Student: The target is the tail fiber assembly protein from Enterobacterales.

Target sequence: MIKNKYSTDFANAALDEQGVAQHSGWAVAYCSHPVTREYLCATMEFLCAGVRLPAFSYGDKPVLPGKNMALVRSLDGAHWEAVADLRGQTAYRISDGVMIRIDFLTELPPSMTLLAPLKSTDLWDGDRWMDASLVTPHLPLAANLPLLLK

Starting minibinder: SRRILTEEDIEVLESMGPSMEEIHEFLVDKYEKEGKTEITEDLAREILAIMGEVENPSEEEVEKVRDLANIFLDEYIEAVNQ

Co-folded model of the target and the binder:
């Protein structure tokens, strides 16, 4: 008798592209966070035929990302993708120099820099921190101050 | 209710792949016919024999198979008693 390890009611769920079990069986579910879409874990599921994986669970195994990368589920839910992982690093808000510990997976927003100011009074010129004594007192709060070379 | 799988658990699961149908039938029969709700080390040795790989498995191999088989059994029991 020929054994088919992928087609019995008990052996494998045989998930389709939508995560629906074609046969009753076990499946490994690769789960994402519902808000951040970050890969969280793999779990075991037993699914009856015609049943779909739970929300935020997928049948395709992710490839572990490289150093300083994290895995997130694509917005359309079709695949895993690697994104930069800056969490745990210190960033500085360009408007006021306040230190911010990065705890998010998105790219660093343009309102922040990884460059530390030398003084708490330094002003961001769009590329670097500048000593406030080199900047006119009437400049707006906007972060794109012109470079003053005098 | 659900047990999180480690990368090691997934590797063990992949090694079961050639025998998965027979292993699944074994587990279902233990629950449905004998009322077993837990896979012991002795039952894990029977699963290893189904896999055909070792006559004298290490205690580590037995433990890994036992733990994964209990995850299978728990998920099956949960699904059929919904």
């Amino acid at each position: 008798m020929i054994k088919n390890k992928y087609s019995t009611d008990f052996a494998n769920a045989a998930l389709d592209e939508q995560g629906v079990a074609q046969h009753s069986g076990w499946a490994v579910a690769y789960c994402s966070h519902p808000v951040t879409r970050e890969y969280l874990c793999a779990t075991m599921e037993f699914l009856c035929a015609g049943v779909r994986l739970p929300a935020f669970s997928y049948g395709d195994k992710p490839v572990l990302p490289g150093k300083n990368m994290a895995l997130v589920r694509s917005l359309d839910g079709a695949h895993w993708e690697a994104v930069a992982d800056l969490r745990g690093q210190t960033a500085y808000r360009i408007s006021d120099g306040v230190m911010i510990r990065i705890d998010f997976l998105t790219e660093l927003p343009p309102s922040m820099t990884l460059l530390a100011p030398l003084k708490s009074t330094d002003l961001w010129d769009g590329d670097r921190w500048m000593d406030a004594s080199l900047v006119t007192p009437h400049l707006p709060l906007a972060a794109n101050l012109p470079l003053l070379l005098k | 209710s659900r047990r999180i799988l480690t990368e090691e658990d997934i590797e063990v699961l992949e090694s079961m792949g050639p025998s998965m149908e027979e292993i699944h039938e074994f587990l279902v029969d233990k629950y449905e016919k004998e009322g077993k709700t837990e896979i012991t080390e002795d039952l894990a040795r029977e699963i290893l024999a189904i896999m055909g790989e070792v006559e004298n498995p290490s205690e580590e191999e037995v433990e890994k198979v036992r733990d994964l088989a209990n995850i299978f059994l728990d998920e099956y029991i949960e699904a059929v008693n919904q």

Tutor: Every structure and outcome here is computed by prediction, and none is measured in an experiment.

Student: What does L13Q+F72V+Y76L do to the binder?

Tutor: Predicted binding is reduced. Helix 1 trades a leucine for a polar side chain and helix 4 loses two aromatic rings, which may remove useful hydrophobic surface. Neither design docks reliably, so contacts cannot confirm this.

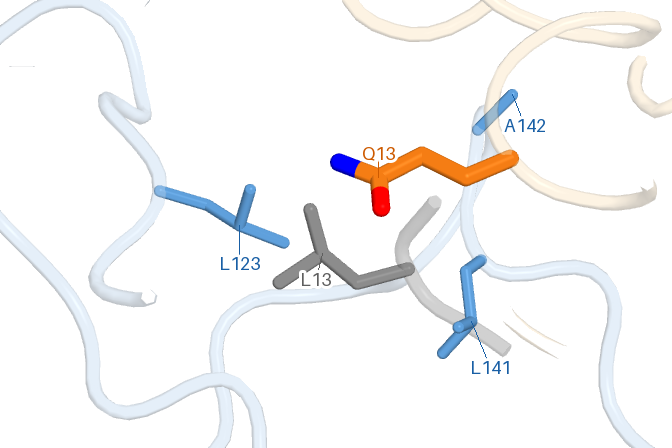
Overlay of L13Q near target L123, L141 and A142, with the old side chain gray, the new one orange and target residues blue. Here and below, any dashes link polar atoms that lie close in one sampled model; the discussion ignores those that don't recur across predictions.

Student: And L5V+E21K+F72I?

Tutor: It is expected to be a weaker binder than the start. Loop residue 5 and helix 4 residue 72 shrink, while position 21 in helix 2 reverses charge. The pose remains too uncertain to show why this hurts.

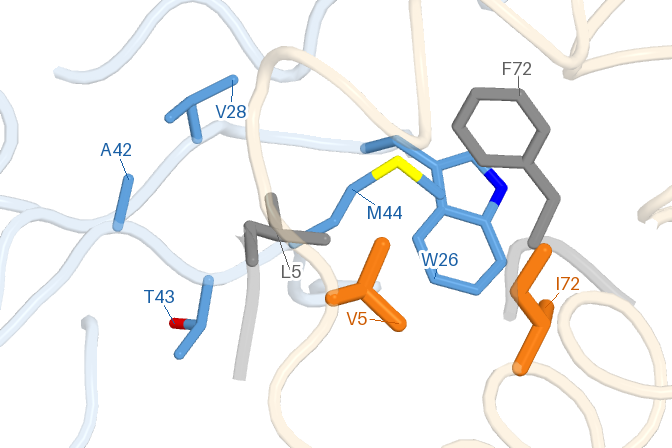
L5V and F72I with target W26, V28, A42, T43 and M44.

Student: What about L5Y+E21L?

Tutor: A predicted loss, so the start remains the current lead. An aromatic ring in the loop and a leucine in helix 2 still give no dependable pose.

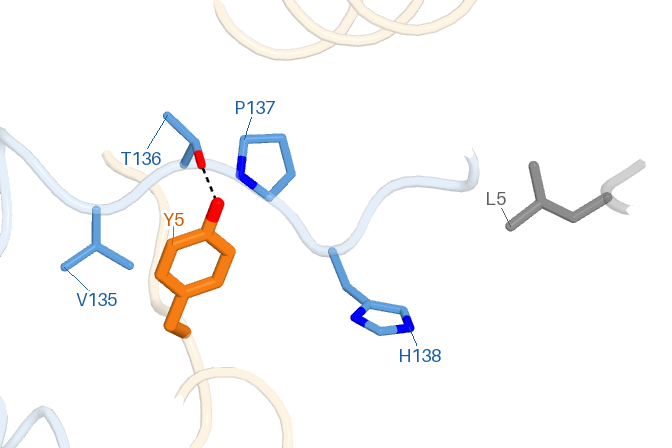
Overlay of L5Y near target V135, T136, P137 and H138.

Student: How does E21P fare?

Tutor: Predicted binding is improved, and this becomes the current lead. The binder now docks confidently, although P21 makes no consistent target contact. Proline may act by restricting the backbone of helix 2. Lysine and leucine also removed the acid without a gain, but came with other replacements.

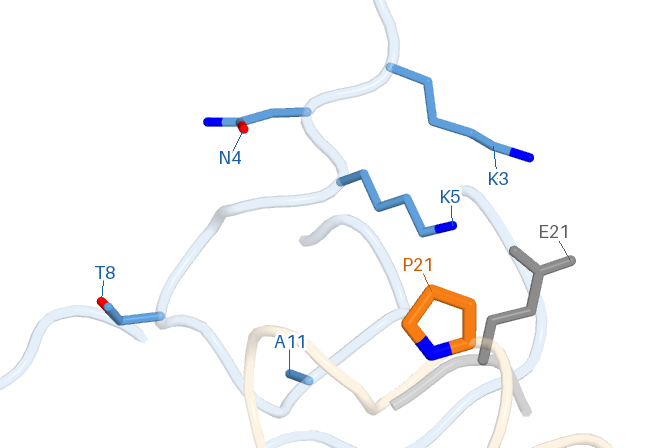
E21P with target K3, N4, K5, T8 and A11.

Student: Keeping P21, what does R3W+L5F+E7L do?

Tutor: It brings a large predicted loss. In the current lead, loop residue L5 rests against target V28, A42, T43 and M44, and its backbone hydrogen bonds to that of A42. Binder R3 and E7 only graze the target. The variant has no reliable pose, perhaps because bulky rings disturb the loop's fit along the target strand.

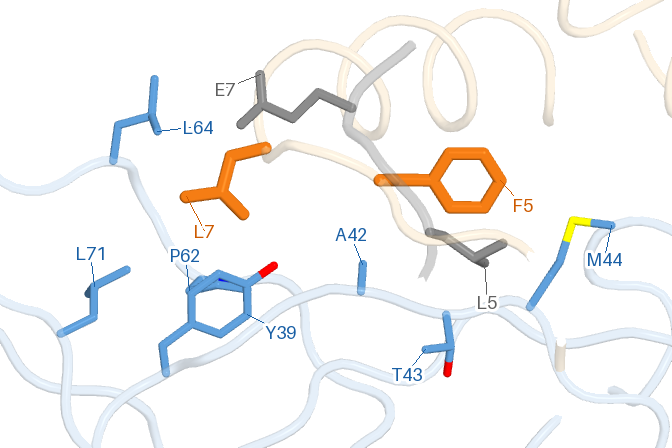
L5F and E7L with target A42, T43, M44 and L64.

Student: And L27D+A79V?

Tutor: Predicted binding is sharply reduced, and the docking becomes uncertain. Binder L27 in helix 2 lies against target W26, and A79 in helix 4 against target F46. Aspartate may bury a charge beside a ring, or valine may crowd a space suited to alanine.

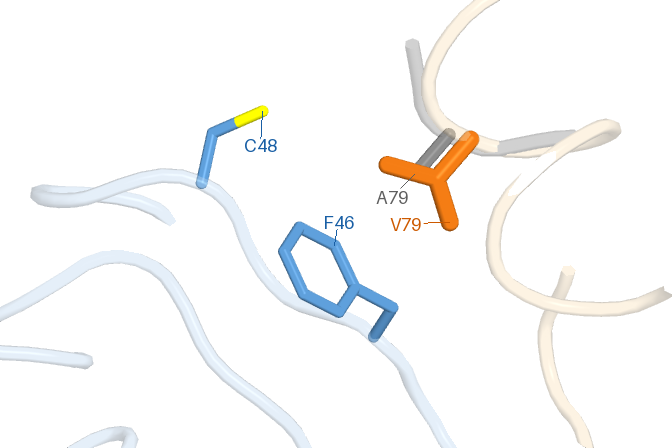
Overlay of A79V near target F46 and C48.

Student: What happens with I4K+L5V?

Tutor: Predicted binding is reduced. Binder K4 still touches target C41, and V5 keeps the backbone bond but no longer reaches target V28. The binder shifts, making some new contacts but losing E14's salt bridge to target K61 and the packing of M20 and H24 against target W26. Valine may be too short, though it is never tested alone.

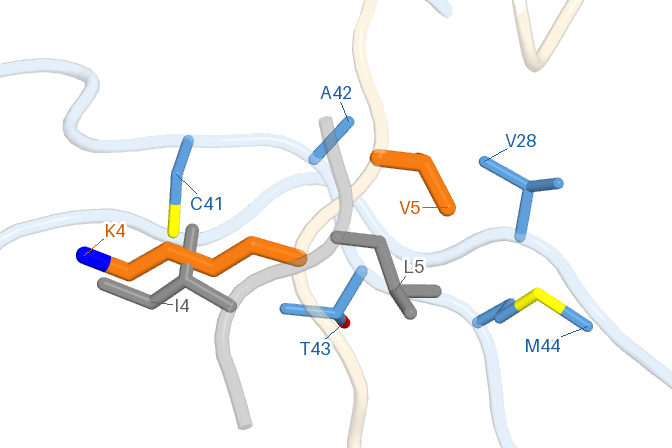
I4K and L5V with target V28, C41, A42, T43 and M44.

Student: How about E14I+H24N+E75M?

Tutor: This is expected to be a much weaker binder, with no settled pose. Isoleucine cannot form E14's salt bridge. Binder H24 hydrogen bonds to target N12 and leans on target W26, a double role asparagine may fill poorly. These costs could outweigh removing binder E75's charge from beside target E45.

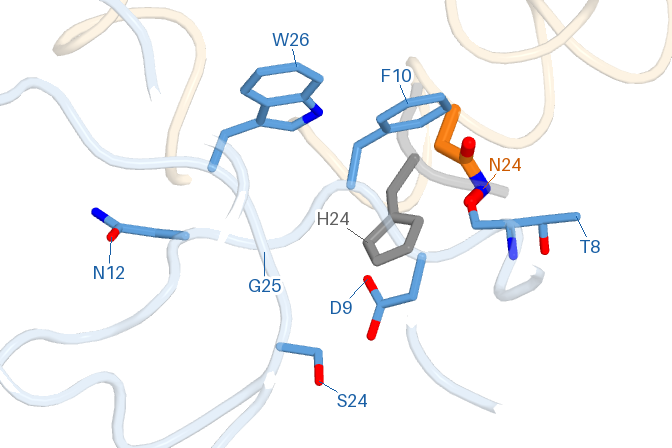
H24N with target F10, N12, S24 and W26.

Student: What does Y76M do alone?

Tutor: It causes a large predicted loss, and the pose becomes unreliable. Binder Y76, in helix 4, sits against target W26 and F46. Methionine is hydrophobic too, so these aromatic neighbors probably favor a broad, rigid ring over a flexible chain.

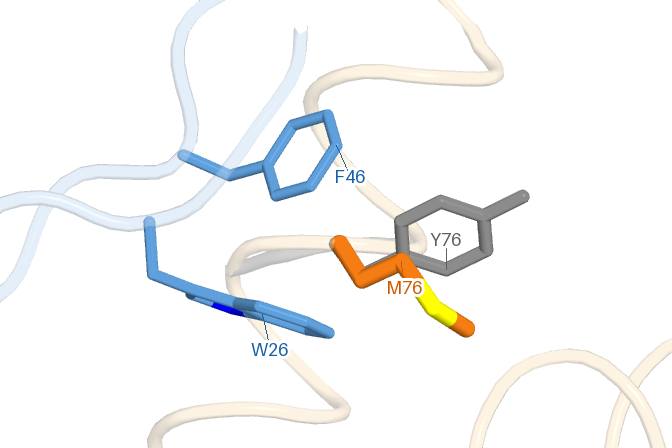
Overlay of Y76M near target W26 and F46.

Student: And L13F+M20R+E75R?

Tutor: Predicted binding is greatly reduced. In the current lead, L13 touches target F10 and M44, M20 touches target W26, and E75 touches target M44. Arginine at 75 could complement target E45, but at 20 it puts charge into a hydrophobic contact. Without a trustworthy new pose, the cause stays open.

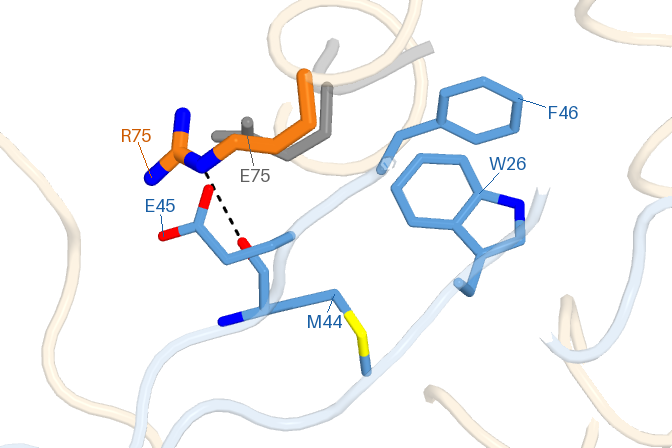
E75R with target W26, M44, E45 and F46.

Student: What about I4L+E75H+A79V?

Tutor: Another large predicted loss, without clear docking. The original side chains meet target C41, M44 and F46, respectively. Both variants containing A79V fare badly, which fits crowding at target F46 but does not isolate it.

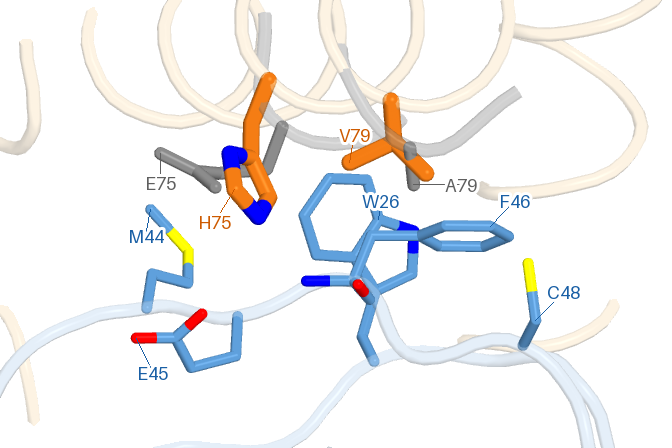
E75H and A79V with target W26, M44, E45 and F46.

Student: How does L13Y+E75S compare?

Tutor: It gives a predicted gain and becomes the current lead. Binder Y13 keeps leucine's contacts with target F10 and M44 and also reaches V28. Binder S75 hydrogen bonds to target W26, whereas glutamate lay against target M44, close to the negative E45. Broader packing, the new bond and less repulsion may all contribute.

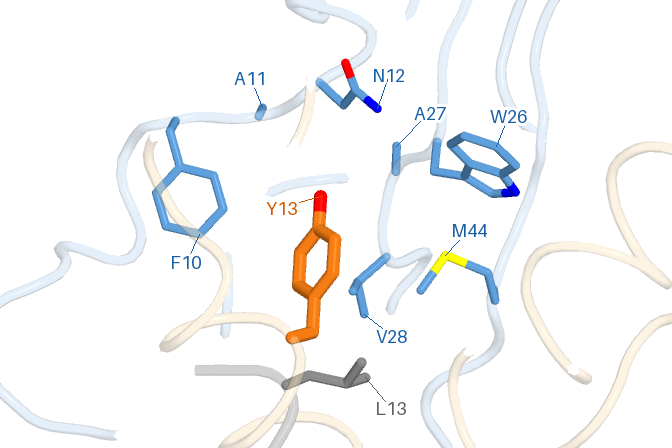
L13Y with target F10, W26, V28 and M44.

Student: Building on that, what does I10Y do?

Tutor: Predicted binding is strongly reduced. Binder I10, in helix 1, only brushes target Y30, A42 and K61, yet tyrosine leaves the docking uncertain. Such light contacts explain little, though the ring might disrupt the binder's own packing.

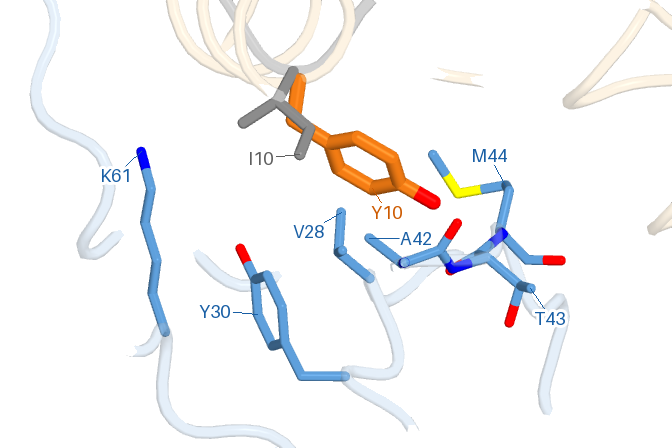
Overlay of I10Y near target Y30, A42 and K61.

Student: And I10Y+S15M?

Tutor: This too is expected to be a much weaker binder. Its Y10 just grazes target K61, and position 15 has no lasting contact before or after. Binder S75 gains contact with target E45, but E14's salt bridge disappears. Methionine evidently does not compensate for the tyrosine.

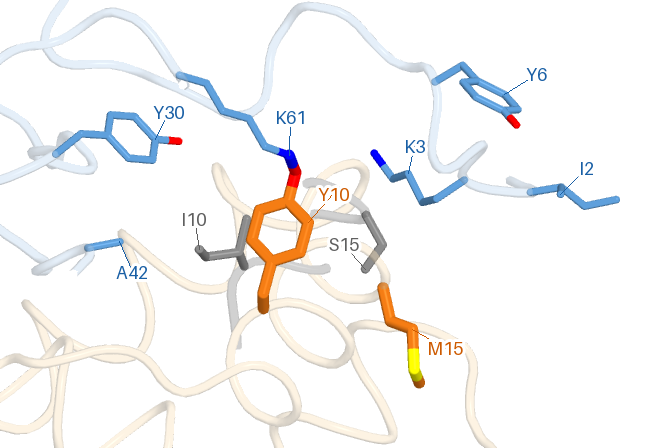
I10Y and S15M with target Y6, Y30, A42 and K61.

Student: What comes of G17I+M20N+I71V?

Tutor: A large predicted loss, with no dependable pose. In the current lead, G17 skims target F10, M20 nestles against target F10, N12 and W26, and I71 meets target M44. Added bulk at 17 may clash, while the shorter side chains at 20 and 71 may give up hydrophobic contact.

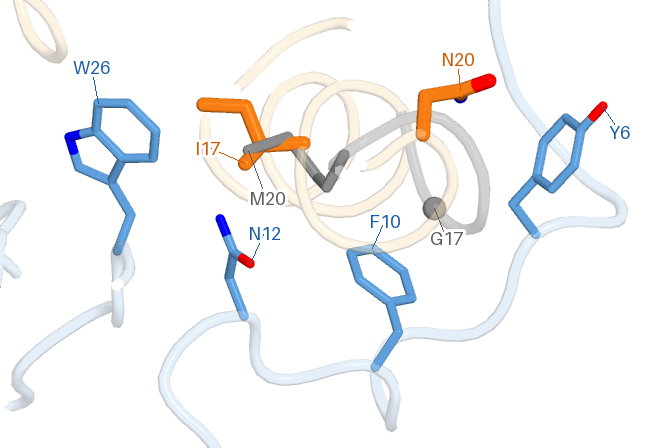
Overlay of G17I and M20N near target Y6, F10, N12 and W26.

Student: And Y13W+S15W+M20S?

Tutor: Predicted binding is heavily reduced, and the binder shifts. Its W13 keeps target V28 and M44 but exchanges F10 for A27, while W15 finds no steady partner. Binder S20 loses methionine's packing and only skims target A11, which binder H24 now contacts. Every variant with a polar or charged residue at 20 fares badly, though always alongside other replacements.

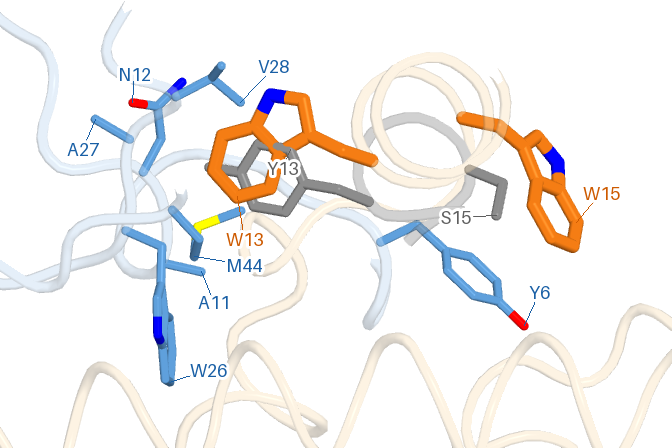
Y13W and S15W with target W26, A27, V28 and M44.

Student: What about E14D+E53M+F72M?

Tutor: Predicted binding is improved, making this the current lead. Binder D14 loses the salt bridge, and loop position 53 has no consistent contact either way. Like phenylalanine, M72 lies against target W26 and M44 and keeps a backbone hydrogen bond with W26. The pose shifts: binder M20 leaves target W26, binder Y13 packs against that tryptophan and hydrogen bonds to its backbone, and binder S75 meets target E45. This reseating may explain the gain, but no single replacement can be credited.

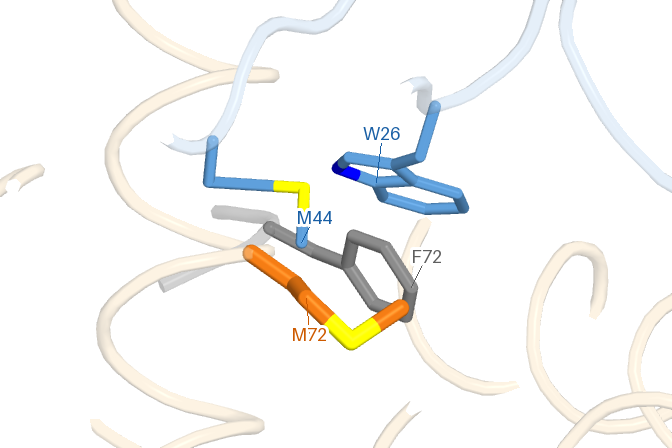
F72M with target W26 and M44.

Student: Which design is best overall?

Tutor: The one carrying L13Y+E14D+E21P+E53M+F72M+E75S, which has a confident modelled interface and is expected to be a far stronger binder than the start.

Its sequence: SRRILTEEDIEVYDSMGPSMPEIHEFLVDKYEKEGKTEITEDLAREILAIMGMVENPSEEEVEKVRDLANIMLDSYIEAVNQ

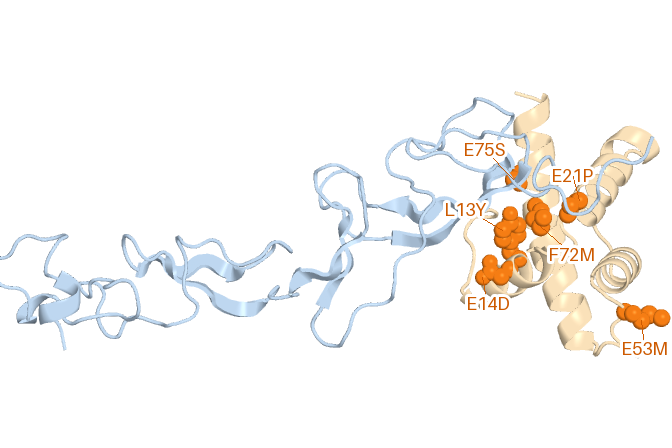
The final complex, with the target pale blue, the binder pale orange and side chains that differ from the start as orange spheres.

Student: So what does this target want from a binder?

Tutor: The predictions favor hydrophobic cover over the target's strand residues W26, V28, M44 and F46. In the binder's loop, that means leucine at 5, with the backbones of R3 and L5 pairing with target M44 and A42. Helices 1 and 2 supply tyrosine at 13 for packing and a hydrogen bond, H24 and L27 against target W26, and M20 and P21 against target A11. Helix 4 does best with hydrophobic residues at 71 and 72, small polar serine at 75, an aromatic ring at 76 and alanine at 79. The salt bridge to target K61 appears dispensable.

The clearest replacements to avoid are Y76M and I10Y, each a large predicted loss alone. Combined variants also argue, less firmly, against valine at 5 or 79, polar residues at 20 or 27, and an acid at 75 beside target E45.